A binder for this site on KhpA, a bacterial RNA-binding protein, has to satisfy two kinds of chemistry at once. The surface spans helices, strands and loops, and it mixes oily side chains, which favor being buried, with charged and polar ones, which are costly to bury without a partner.

The target sequence: MKQLVETIVKALVDSPEEVVVTEIAGEQSVTYEIKVGQKDTGKVIGKMGHTAQAIRTIIRAASAKTGKSATVQIDSMNDEQAETGLEEEQ

The starting design, a nanobody of 121 residues: QVQLVESGGGLVQAGDSLRLSCAASGLTSSINELGWFRQAPGREREFVASILWSGTPHYGTDSVKGRFAISRDNAKNTMYLQMNSLKPEDTAVYYCAAEAVRRGKFGYFYWGQGTQVTVSS

Predicted complex (target, then binder):
């Protein structure tokens, strides 16, 4: 499952070497945290999240064999800034 | 802003039914699905069920799938979880949540305050 997710995401991005997929397995669920280069987040998420939803759908179908549900989270790899309090409206 | 408010929790006996409601406001087109999670004391929060905008449901485990039914009323922006044949193991705080696209991120970022469900034997 982790390798399948990596393969799909790497095919979508410009910097496949920056793709990191982490599998966080719980008792009844699994979370795939997908981190990509900052410039690639839009390519993996897609307009209105359509690409990310497609990835989630495939993963859920594949995970059904294990009796666990899957969730997907996508973020950028270089998230070192302090994000709190950055509410610049505009 | 997105707000999710759960209701319908309570104390019931094993074998009883409950229907939880999640009133959603401030939903945007960036919301992909709504879901229910639950957390029992001393345990990790776990996925229970979710429903896509299309109405397609997804359930966490076979024991939940046979007893729980998720639905939504798009006109009221309300999601429901019908819980039948309740067992003491179903005792938990039940959370409504929304999966969204947000600032280059995708995932469940919006959560309600939770409603307590207690099932006595």
């Amino acid at each position: 499952m982790k390798q399948l997710v990596e393969t799909i995401v790497k095919a979508l991005v410009d910097s496949p070497e920056e793709v990191v997929v982490t599998e966080i397995a719980g008792e009844q669920s699994v979370t795939y945290e997908i981190k990509v280069g900052q410039k690639d987040t839009g390519k993996v998420i897609g307009k209105m999240g359509h690409t990310a939803q497609a990835i989630r759908t495939i993963i859920r179908a594949a995970s059904a064999k294990t009796g666990k549900s899957a969730t997907v989270q996508i973020d950028s790899m270089n998230d070192e800034q302090a994000e709190t309090g950055l509410e610049e409206e505009q | 802003q997105v707000q999710l408010v759960e209701s319908g929790g309570g104390l019931v006996q094993a074998g009883d039914s409950l229907r939880l409601s999640c009133a959603a406001s401030g939903l945007t087109s960036s919301i992909n699905e709504l879901g229910w999670f639950r957390q029992a004391p001393g345990r990790e929060r776990e996925f229970v069920a979710s429903i896509l905008w299309s109405g397609t449901p997804h359930y966490g485990t076979d024991s939940v799938k046979g007893r729980f039914a998720i639905s939504r009323d798009n006109a009221k922006n309300t999601m429901y979880l019908q819980m039948n044949s309740l067992k003491p193991e179903d005792t938990a705080v039940y959370y409504c949540a929304a999966e969204a696209v947000r600032r280059g991120k995708f995932g469940y970022f919006y959560w309600g305050q939770g409603t307590q469900v207690t099932v006595s034997s």

Every structure and outcome here was computed, and none was measured. Positions are numbered sequentially along each chain, without an antibody numbering scheme.

In the starting model, the binder's CDR3 loop lay against a target helix and strand, while CDR1 and CDR2 faced the helical stretch from target Q53 to R60. The framework reached target E27, Q28 and S69. Each trial edited the running best, beginning with this design.

## Trial 1: Positions 33, 52 and 108

The binder took three edits: E to A at position 33, L to R at 52 and Y to N at 108. With these present, its predicted hold loosened sharply, and no reliable binding arrangement emerged.

Binder E33, in CDR1, had formed salt bridges with target R56 and R60, while L52 in CDR2 and Y108 in CDR3 only grazed those arginines. Removing an acid and adding a positive charge beside them plausibly hurt, though the edits cannot be judged separately.

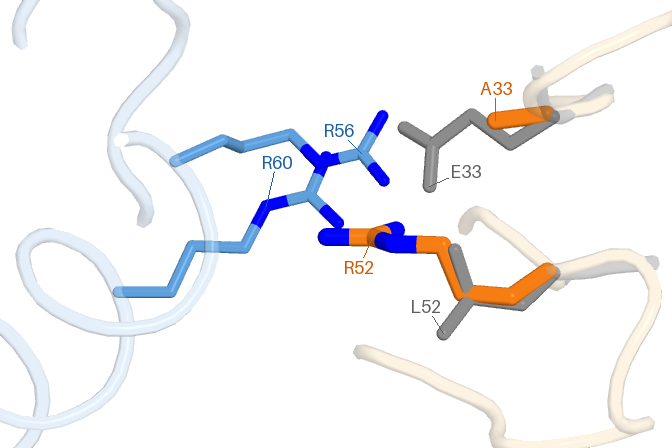
L to R at 52 and E to A at 33, laid onto the earlier pose near target R56 and R60, with old side chains gray, new ones orange and target residues blue. The close-ups each come from a single predicted structure, whose polar contacts are dashed; the discussion ignores those that don't recur across predictions.

## Trial 2: Positions 29, 101 and 105

Next came S to M at position 29, V to N at 101 and K to V at 105. Against the running best, this variant was predicted to bind far more weakly.

It had no dependable pose. In CDR3, binder V101 had rested on target I45 and K105 had paired with target D75, whereas S29 in CDR1 only brushed target M48. Giving up an oily contact and a charge pair together may explain the result.

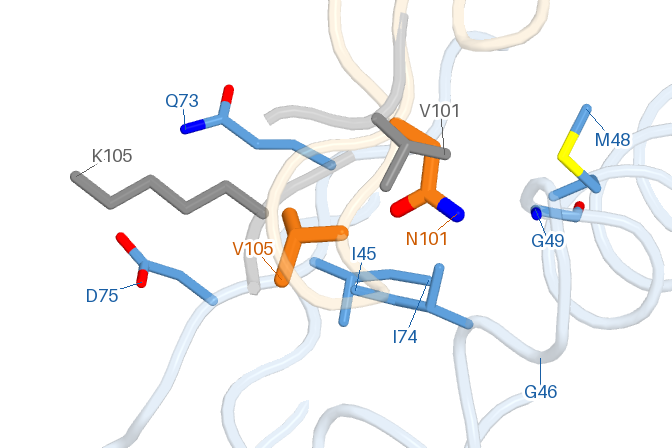
K to V at 105 and V to N at 101, laid onto the earlier pose near target I45, M48 and D75.

## Trial 3: Positions 29, 106 and 107

Changing S to F at position 29, F to Y at 106 and G to T at 107 appeared to compromise predicted binding severely.

The variant could not be placed with confidence. Binder F106, in CDR3, had nestled among target I45, A52, Q53 and I74, with a backbone-to-backbone hydrogen bond to I74. Its neighbor G107 skimmed target V72. An added hydroxyl or a branched side chain could have crowded this spot, but no single edit was isolated.

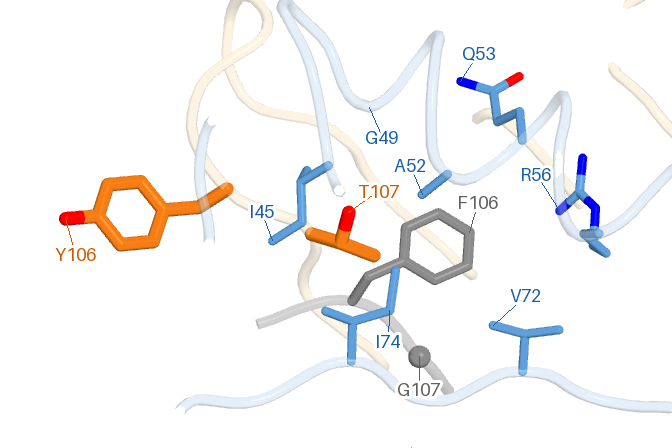
F to Y at 106 and G to T at 107, laid onto the earlier pose near target I45, A52, V72 and I74.

## Trial 4: Position 103

With R to Q at position 103, the binder's predicted grip held about steady.

Both side chains at this CDR3 position made only glancing contact with target L86. The arginine had no steady salt bridge, so its charge was probably contributing little.

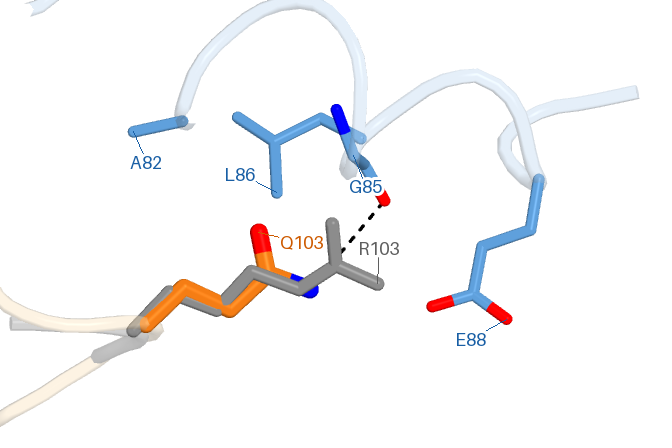
R to Q at 103, near target A82, L86 and E88.

## Trial 5: Position 107

Beside the running best, the variant with G to W at position 107 was a far weaker binder in the prediction.

Light contact with target V72 gave way to a complex with no trustworthy arrangement. Glycine takes up little room and allows unusual backbone angles, and either property might matter next to binder F106. That would also fit the earlier variant containing threonine here.

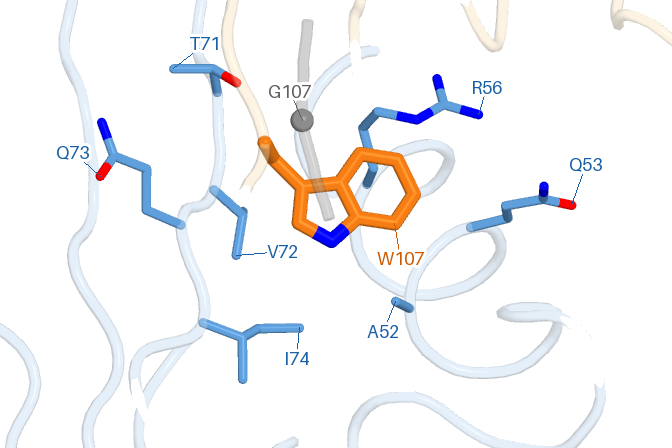
G to W at 107, near target R56, V72 and I74.

## Trial 6: Position 104

Changing G to A at position 104 appeared neutral for predicted binding.

This CDR3 residue stayed loosely beside target T41, I45, I74 and D75, and now also approached S76. Binder V101 traded target I45 for M48. The loop seemed able to absorb a methyl group by exchanging one oily contact for another.

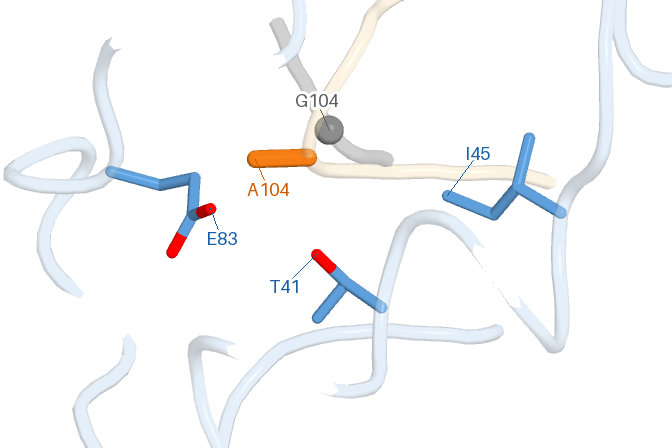
G to A at 104, near target T41, I45 and E83.

## Trial 7: Position 103

With R to F at position 103, the modelled hold stayed much the same.

The faint contact with target L86 disappeared, and the ring found no lasting partner. Charged, polar and aromatic residues had now fared alike, suggesting that this side chain lay outside the working interface.

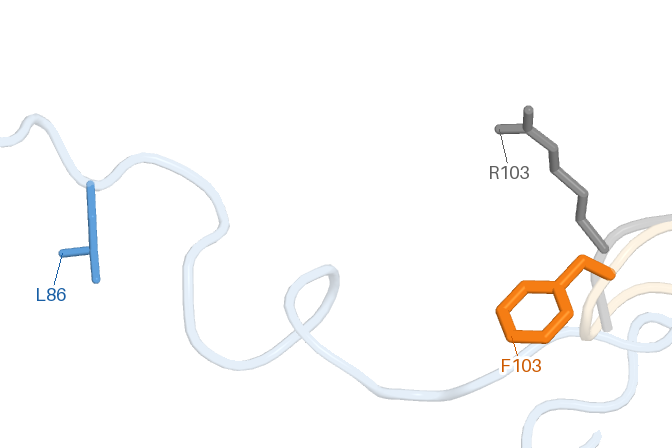
R to F at 103, near target L86.

## Trial 8: Position 108

The variant with Y to W at position 108 was predicted to bind more tightly than the running best, and the edit was carried forward.

Tyrosine had only grazed target R60, while tryptophan settled against T71 on a target strand. The broader ring probably covered surface that the smaller one had left open.

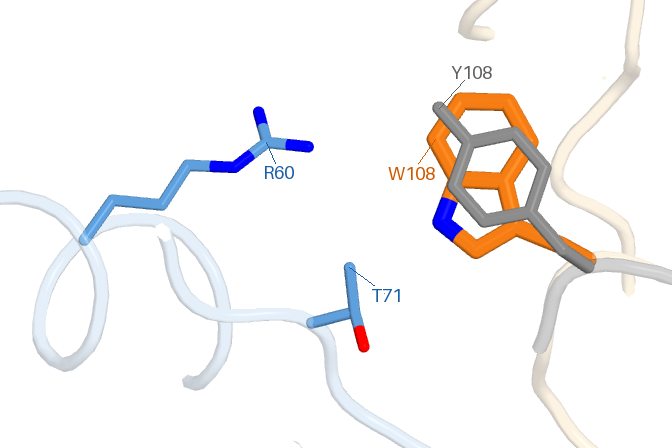
Y to W at 108, near target R60 and T71.

## Trial 9: Position 106

Changing F to I at position 106 appeared to undermine predicted binding badly.

Phenylalanine had filled the space among target I45, A52, Q53 and I74, but isoleucine yielded no convincing pose. Both are hydrophobic, so oiliness alone seemed insufficient. Isoleucine is smaller and branches close to the backbone, which may have spoiled the fit.

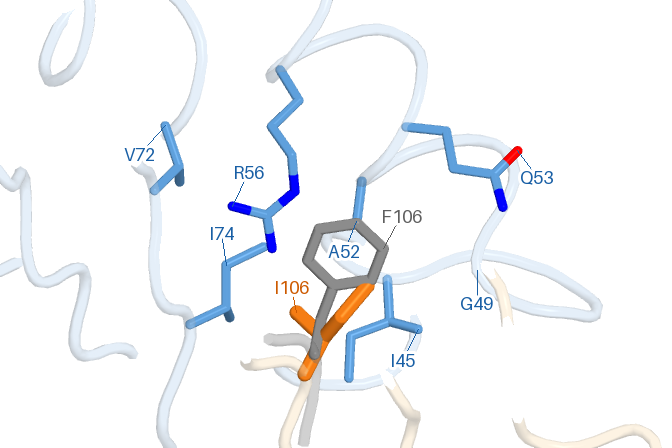
F to I at 106, near target I45, A52, Q53 and I74.

## Trial 10: Position 106

With F to L at position 106, the predicted hold loosened greatly.

Again, no reliable arrangement replaced the phenylalanine's contacts. Leucine branches farther out than isoleucine, so branching near the backbone could not be the whole explanation. The likelier requirement was the size and flat shape of the ring.

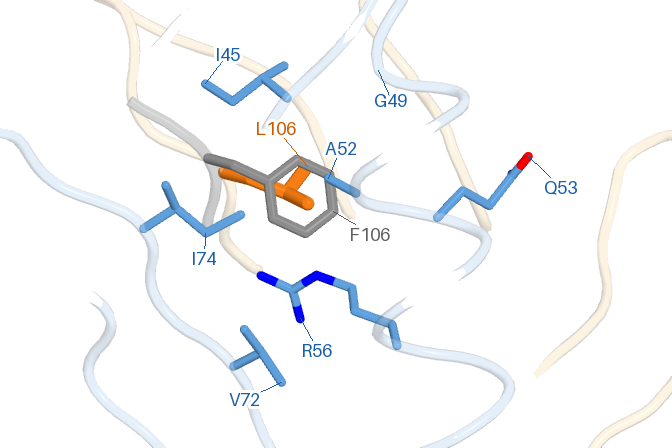
F to L at 106, near target I45, A52, Q53 and I74.

## Trial 11: Positions 101, 104 and 106

This variant combined V to A at position 101, G to Y at 104 and F to L at 106. It was expected to bind far more weakly than the running best.

Its position on the target was uncertain. Alanine shortened the side chain that had met target I45, and tyrosine added bulk where glycine had skirted target T41, I45 and I74. Leucine at 106 had already been damaging alone, so the result showed only that the other edits did not rescue it.

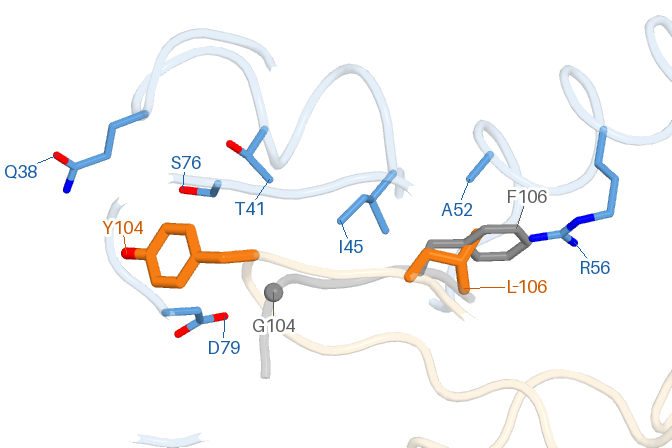
F to L at 106 and G to Y at 104, near target T41, I45, A52 and R56.

## Trial 12: Position 29

Changing S to L at position 29 appeared to leave predicted binding about where it was.

Leucine leaned on target M48, which serine had only brushed. The pairing was chemically reasonable, and the contacts do not explain why it brought no gain. The running best kept serine.

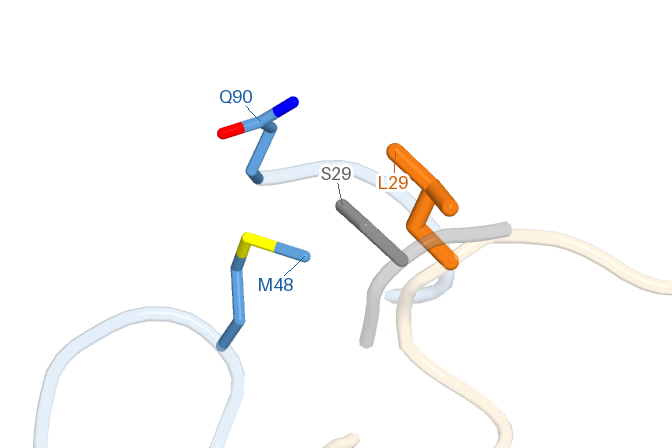
S to L at 29, near target M48 and Q90.

## Trial 13: Position 105

With K to R at position 105, the predicted hold tightened, and this variant became the running best.

Since the tryptophan edit, binder K105 had lain against target D75 and D79 without its original salt bridge. Arginine restored the bridge to D75, perhaps because its broad, flat tip pairs readily with a carboxylate. Elsewhere, binder H58 gained a hydrogen bond to target R60, and binder F109 met target Q73.

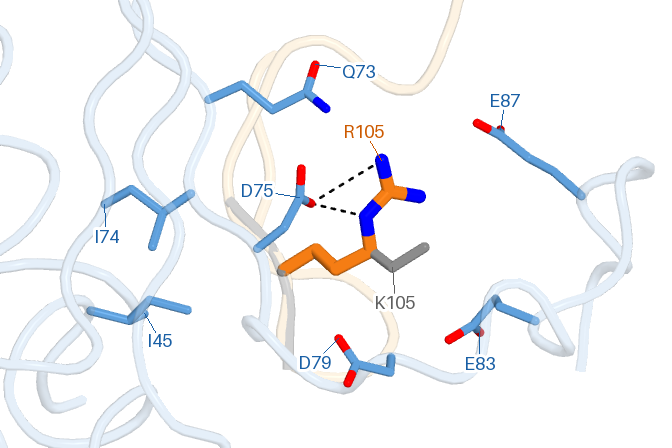
K to R at 105, near target Q73, D75 and D79.

## Trial 14: Position 32

The variant with N to T at position 32 and the running best were predicted to bind about equally well.

Either CDR1 residue rested against target Q53. Binder E99 gained close contact with target R56, while the new contacts of binder H58 and F109 vanished. These shifts may have roughly cancelled, and asparagine stayed.

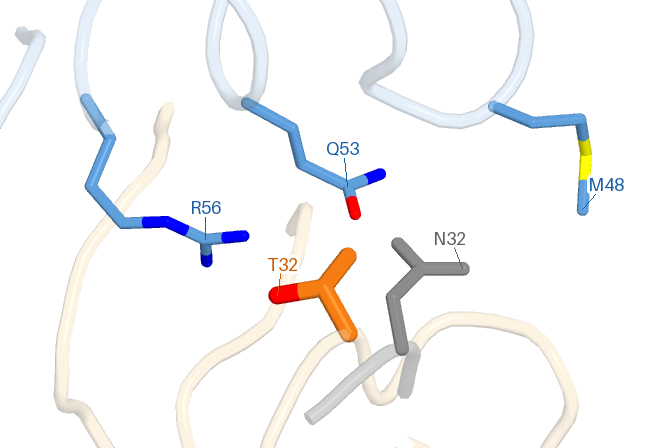
N to T at 32, near target M48, Q53 and R56.

## Trial 15: Positions 58, 99 and 100

Together, H to Y at position 58, E to S at 99 and A to G at 100 appeared to boost predicted binding. All three were carried forward.

In CDR2, Y58 lay against target R60 where histidine had made a hydrogen bond. In CDR3, S99 replaced a salt bridge to target R56 with a hydrogen bond, while position 100 had no steady target contact before or after.

Binder E33 and S50 gained hydrogen bonds to target Q53 and R60, respectively. On the other side of the ledger, binder F47 and F109 lost contact with target S69 and Q73, and binder E44 came near the like-charged target E27. The polar network may have fitted better overall, but no one edit can take the credit.

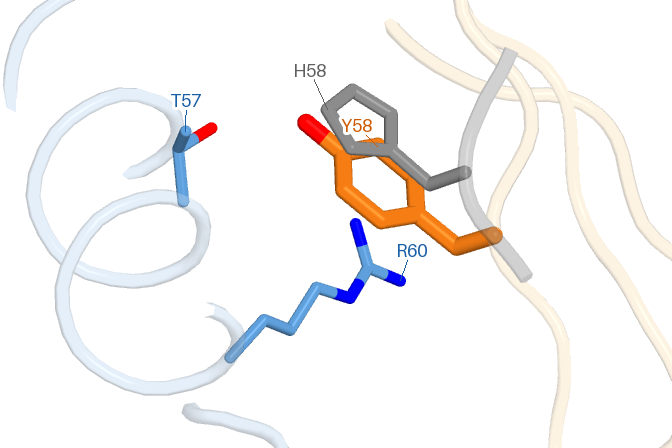
H to Y at 58, near target T57 and R60.

## Trial 16: Position 33

With E to D at position 33, the computed hold slackened dramatically.

Glutamate had bridged target R56 and R60 and hydrogen-bonded to Q53. Aspartate, one carbon shorter, kept only the R56 bridge. The pose shifted, pulling binder V101 off target I45, and new contacts from binder F47 and W108 did not compensate. Since the charge was unchanged, reach was the likely problem.

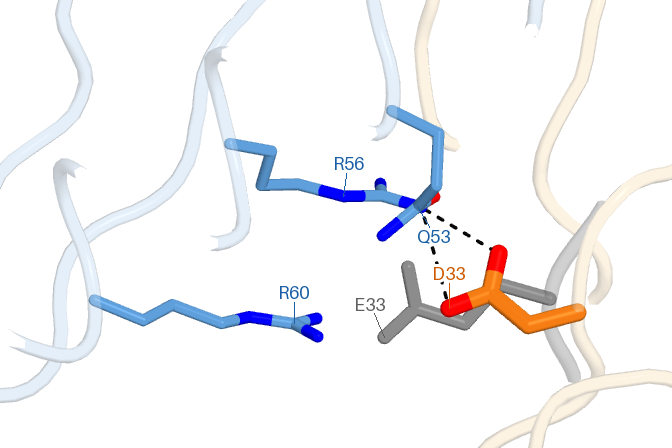
E to D at 33, near target Q53, R56 and R60.

## Trial 17: Positions 32, 99 and 108

This variant carried N to S at position 32, S to Y at 99 and W to N at 108. Its predicted binding fell far below that of the running best.

No credible pose emerged. Binder N32 had by now been hydrogen-bonding to the backbone of target M48, and S99 to target R56, while W108 only skimmed target R56, R60 and T71. Crowding at 99 or shrinking the other side chains could each have contributed.

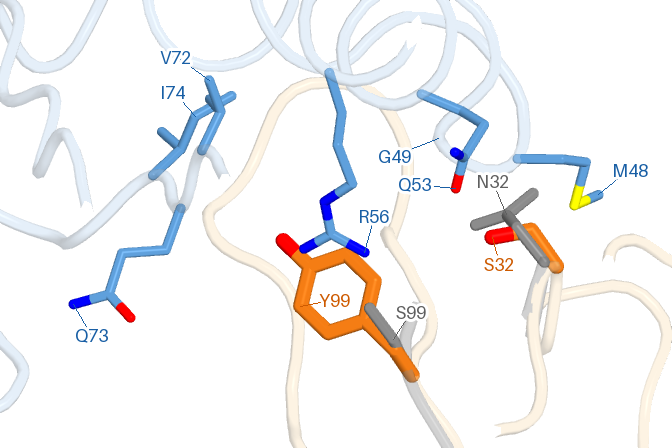
N to S at 32 and S to Y at 99, laid onto the earlier pose near target M48, Q53 and R56.

## Trial 18: Position 99

Changing S to V at position 99 appeared to weaken predicted binding considerably.

Valine touched target R56 but could not hydrogen-bond to it. Binder E33 and E44 also lost their hydrogen bonds to target Q53 and the E27 backbone, although binder F109 regained target Q73. Glutamate and serine had both offered R56 a well-placed oxygen, which seemed to matter more than simple contact.

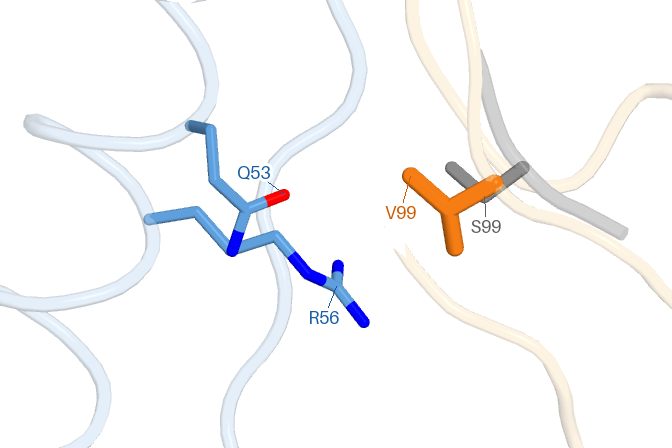
S to V at 99, near target Q53 and R56.

## Trial 19: Positions 29, 32 and 33

With S to M at position 29, N to V at 32 and E to W at 33, the predicted hold loosened drastically.

The variant could not be positioned reliably. These edits made CDR1 oilier, removing the groups that had bonded to target Q53, R56, R60 and the M48 backbone. Losing binder E33 was a plausible cause, given the aspartate result, but was not isolated here.

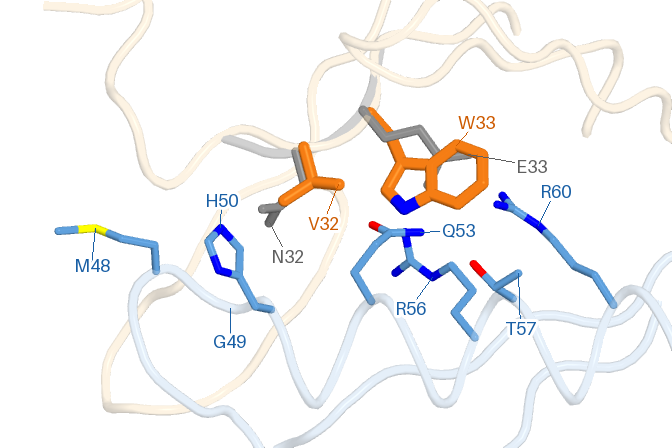
E to W at 33 and N to V at 32, laid onto the earlier pose near target M48, Q53, R56 and R60.

## What the target wants

The overall best design came from trial 15. It carried H to Y at position 58, E to S at 99, A to G at 100, K to R at 105 and Y to W at 108. It was predicted to bind far better than the start, with a confidently modelled interface.

Its sequence: QVQLVESGGGLVQAGDSLRLSCAASGLTSSINELGWFRQAPGREREFVASILWSGTPYYGTDSVKGRFAISRDNAKNTMYLQMNSLKPEDTAVYYCAASGVRRGRFGWFYWGQGTQVTVSS

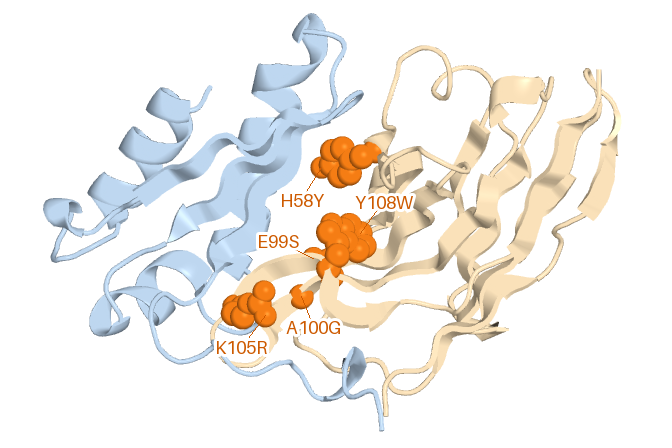
The whole final complex, with the target pale blue, the binder pale orange and side chains that differ from the start as orange spheres.

The predictions favor two anchors. One is phenylalanine at binder position 106, with its ring against target A52, Q53, R56 and I74 and its backbone bonded to I74. The other is glutamate at 33, long enough to engage target Q53, R56 and R60 together.

Around these, they favor arginine at binder position 105 for target D75, tryptophan at 108 and glycine at 107. Serine at 99 suited target R56 and tyrosine at 58 suited target R60, though they arrived together with glycine at 100. Valine at 101 covered target I45 but was never edited alone. Binder positions 29, 32, 103 and 104 tolerated the single edits tried, without predicted gain.

The predictions argue against an aliphatic replacement at 106, bulk at 107, a shorter acid at 33 and an oily residue at 99. Above all, they favor a close-fitting ring between the target's helix and strand, with oxygen atoms placed where its arginines can reach them.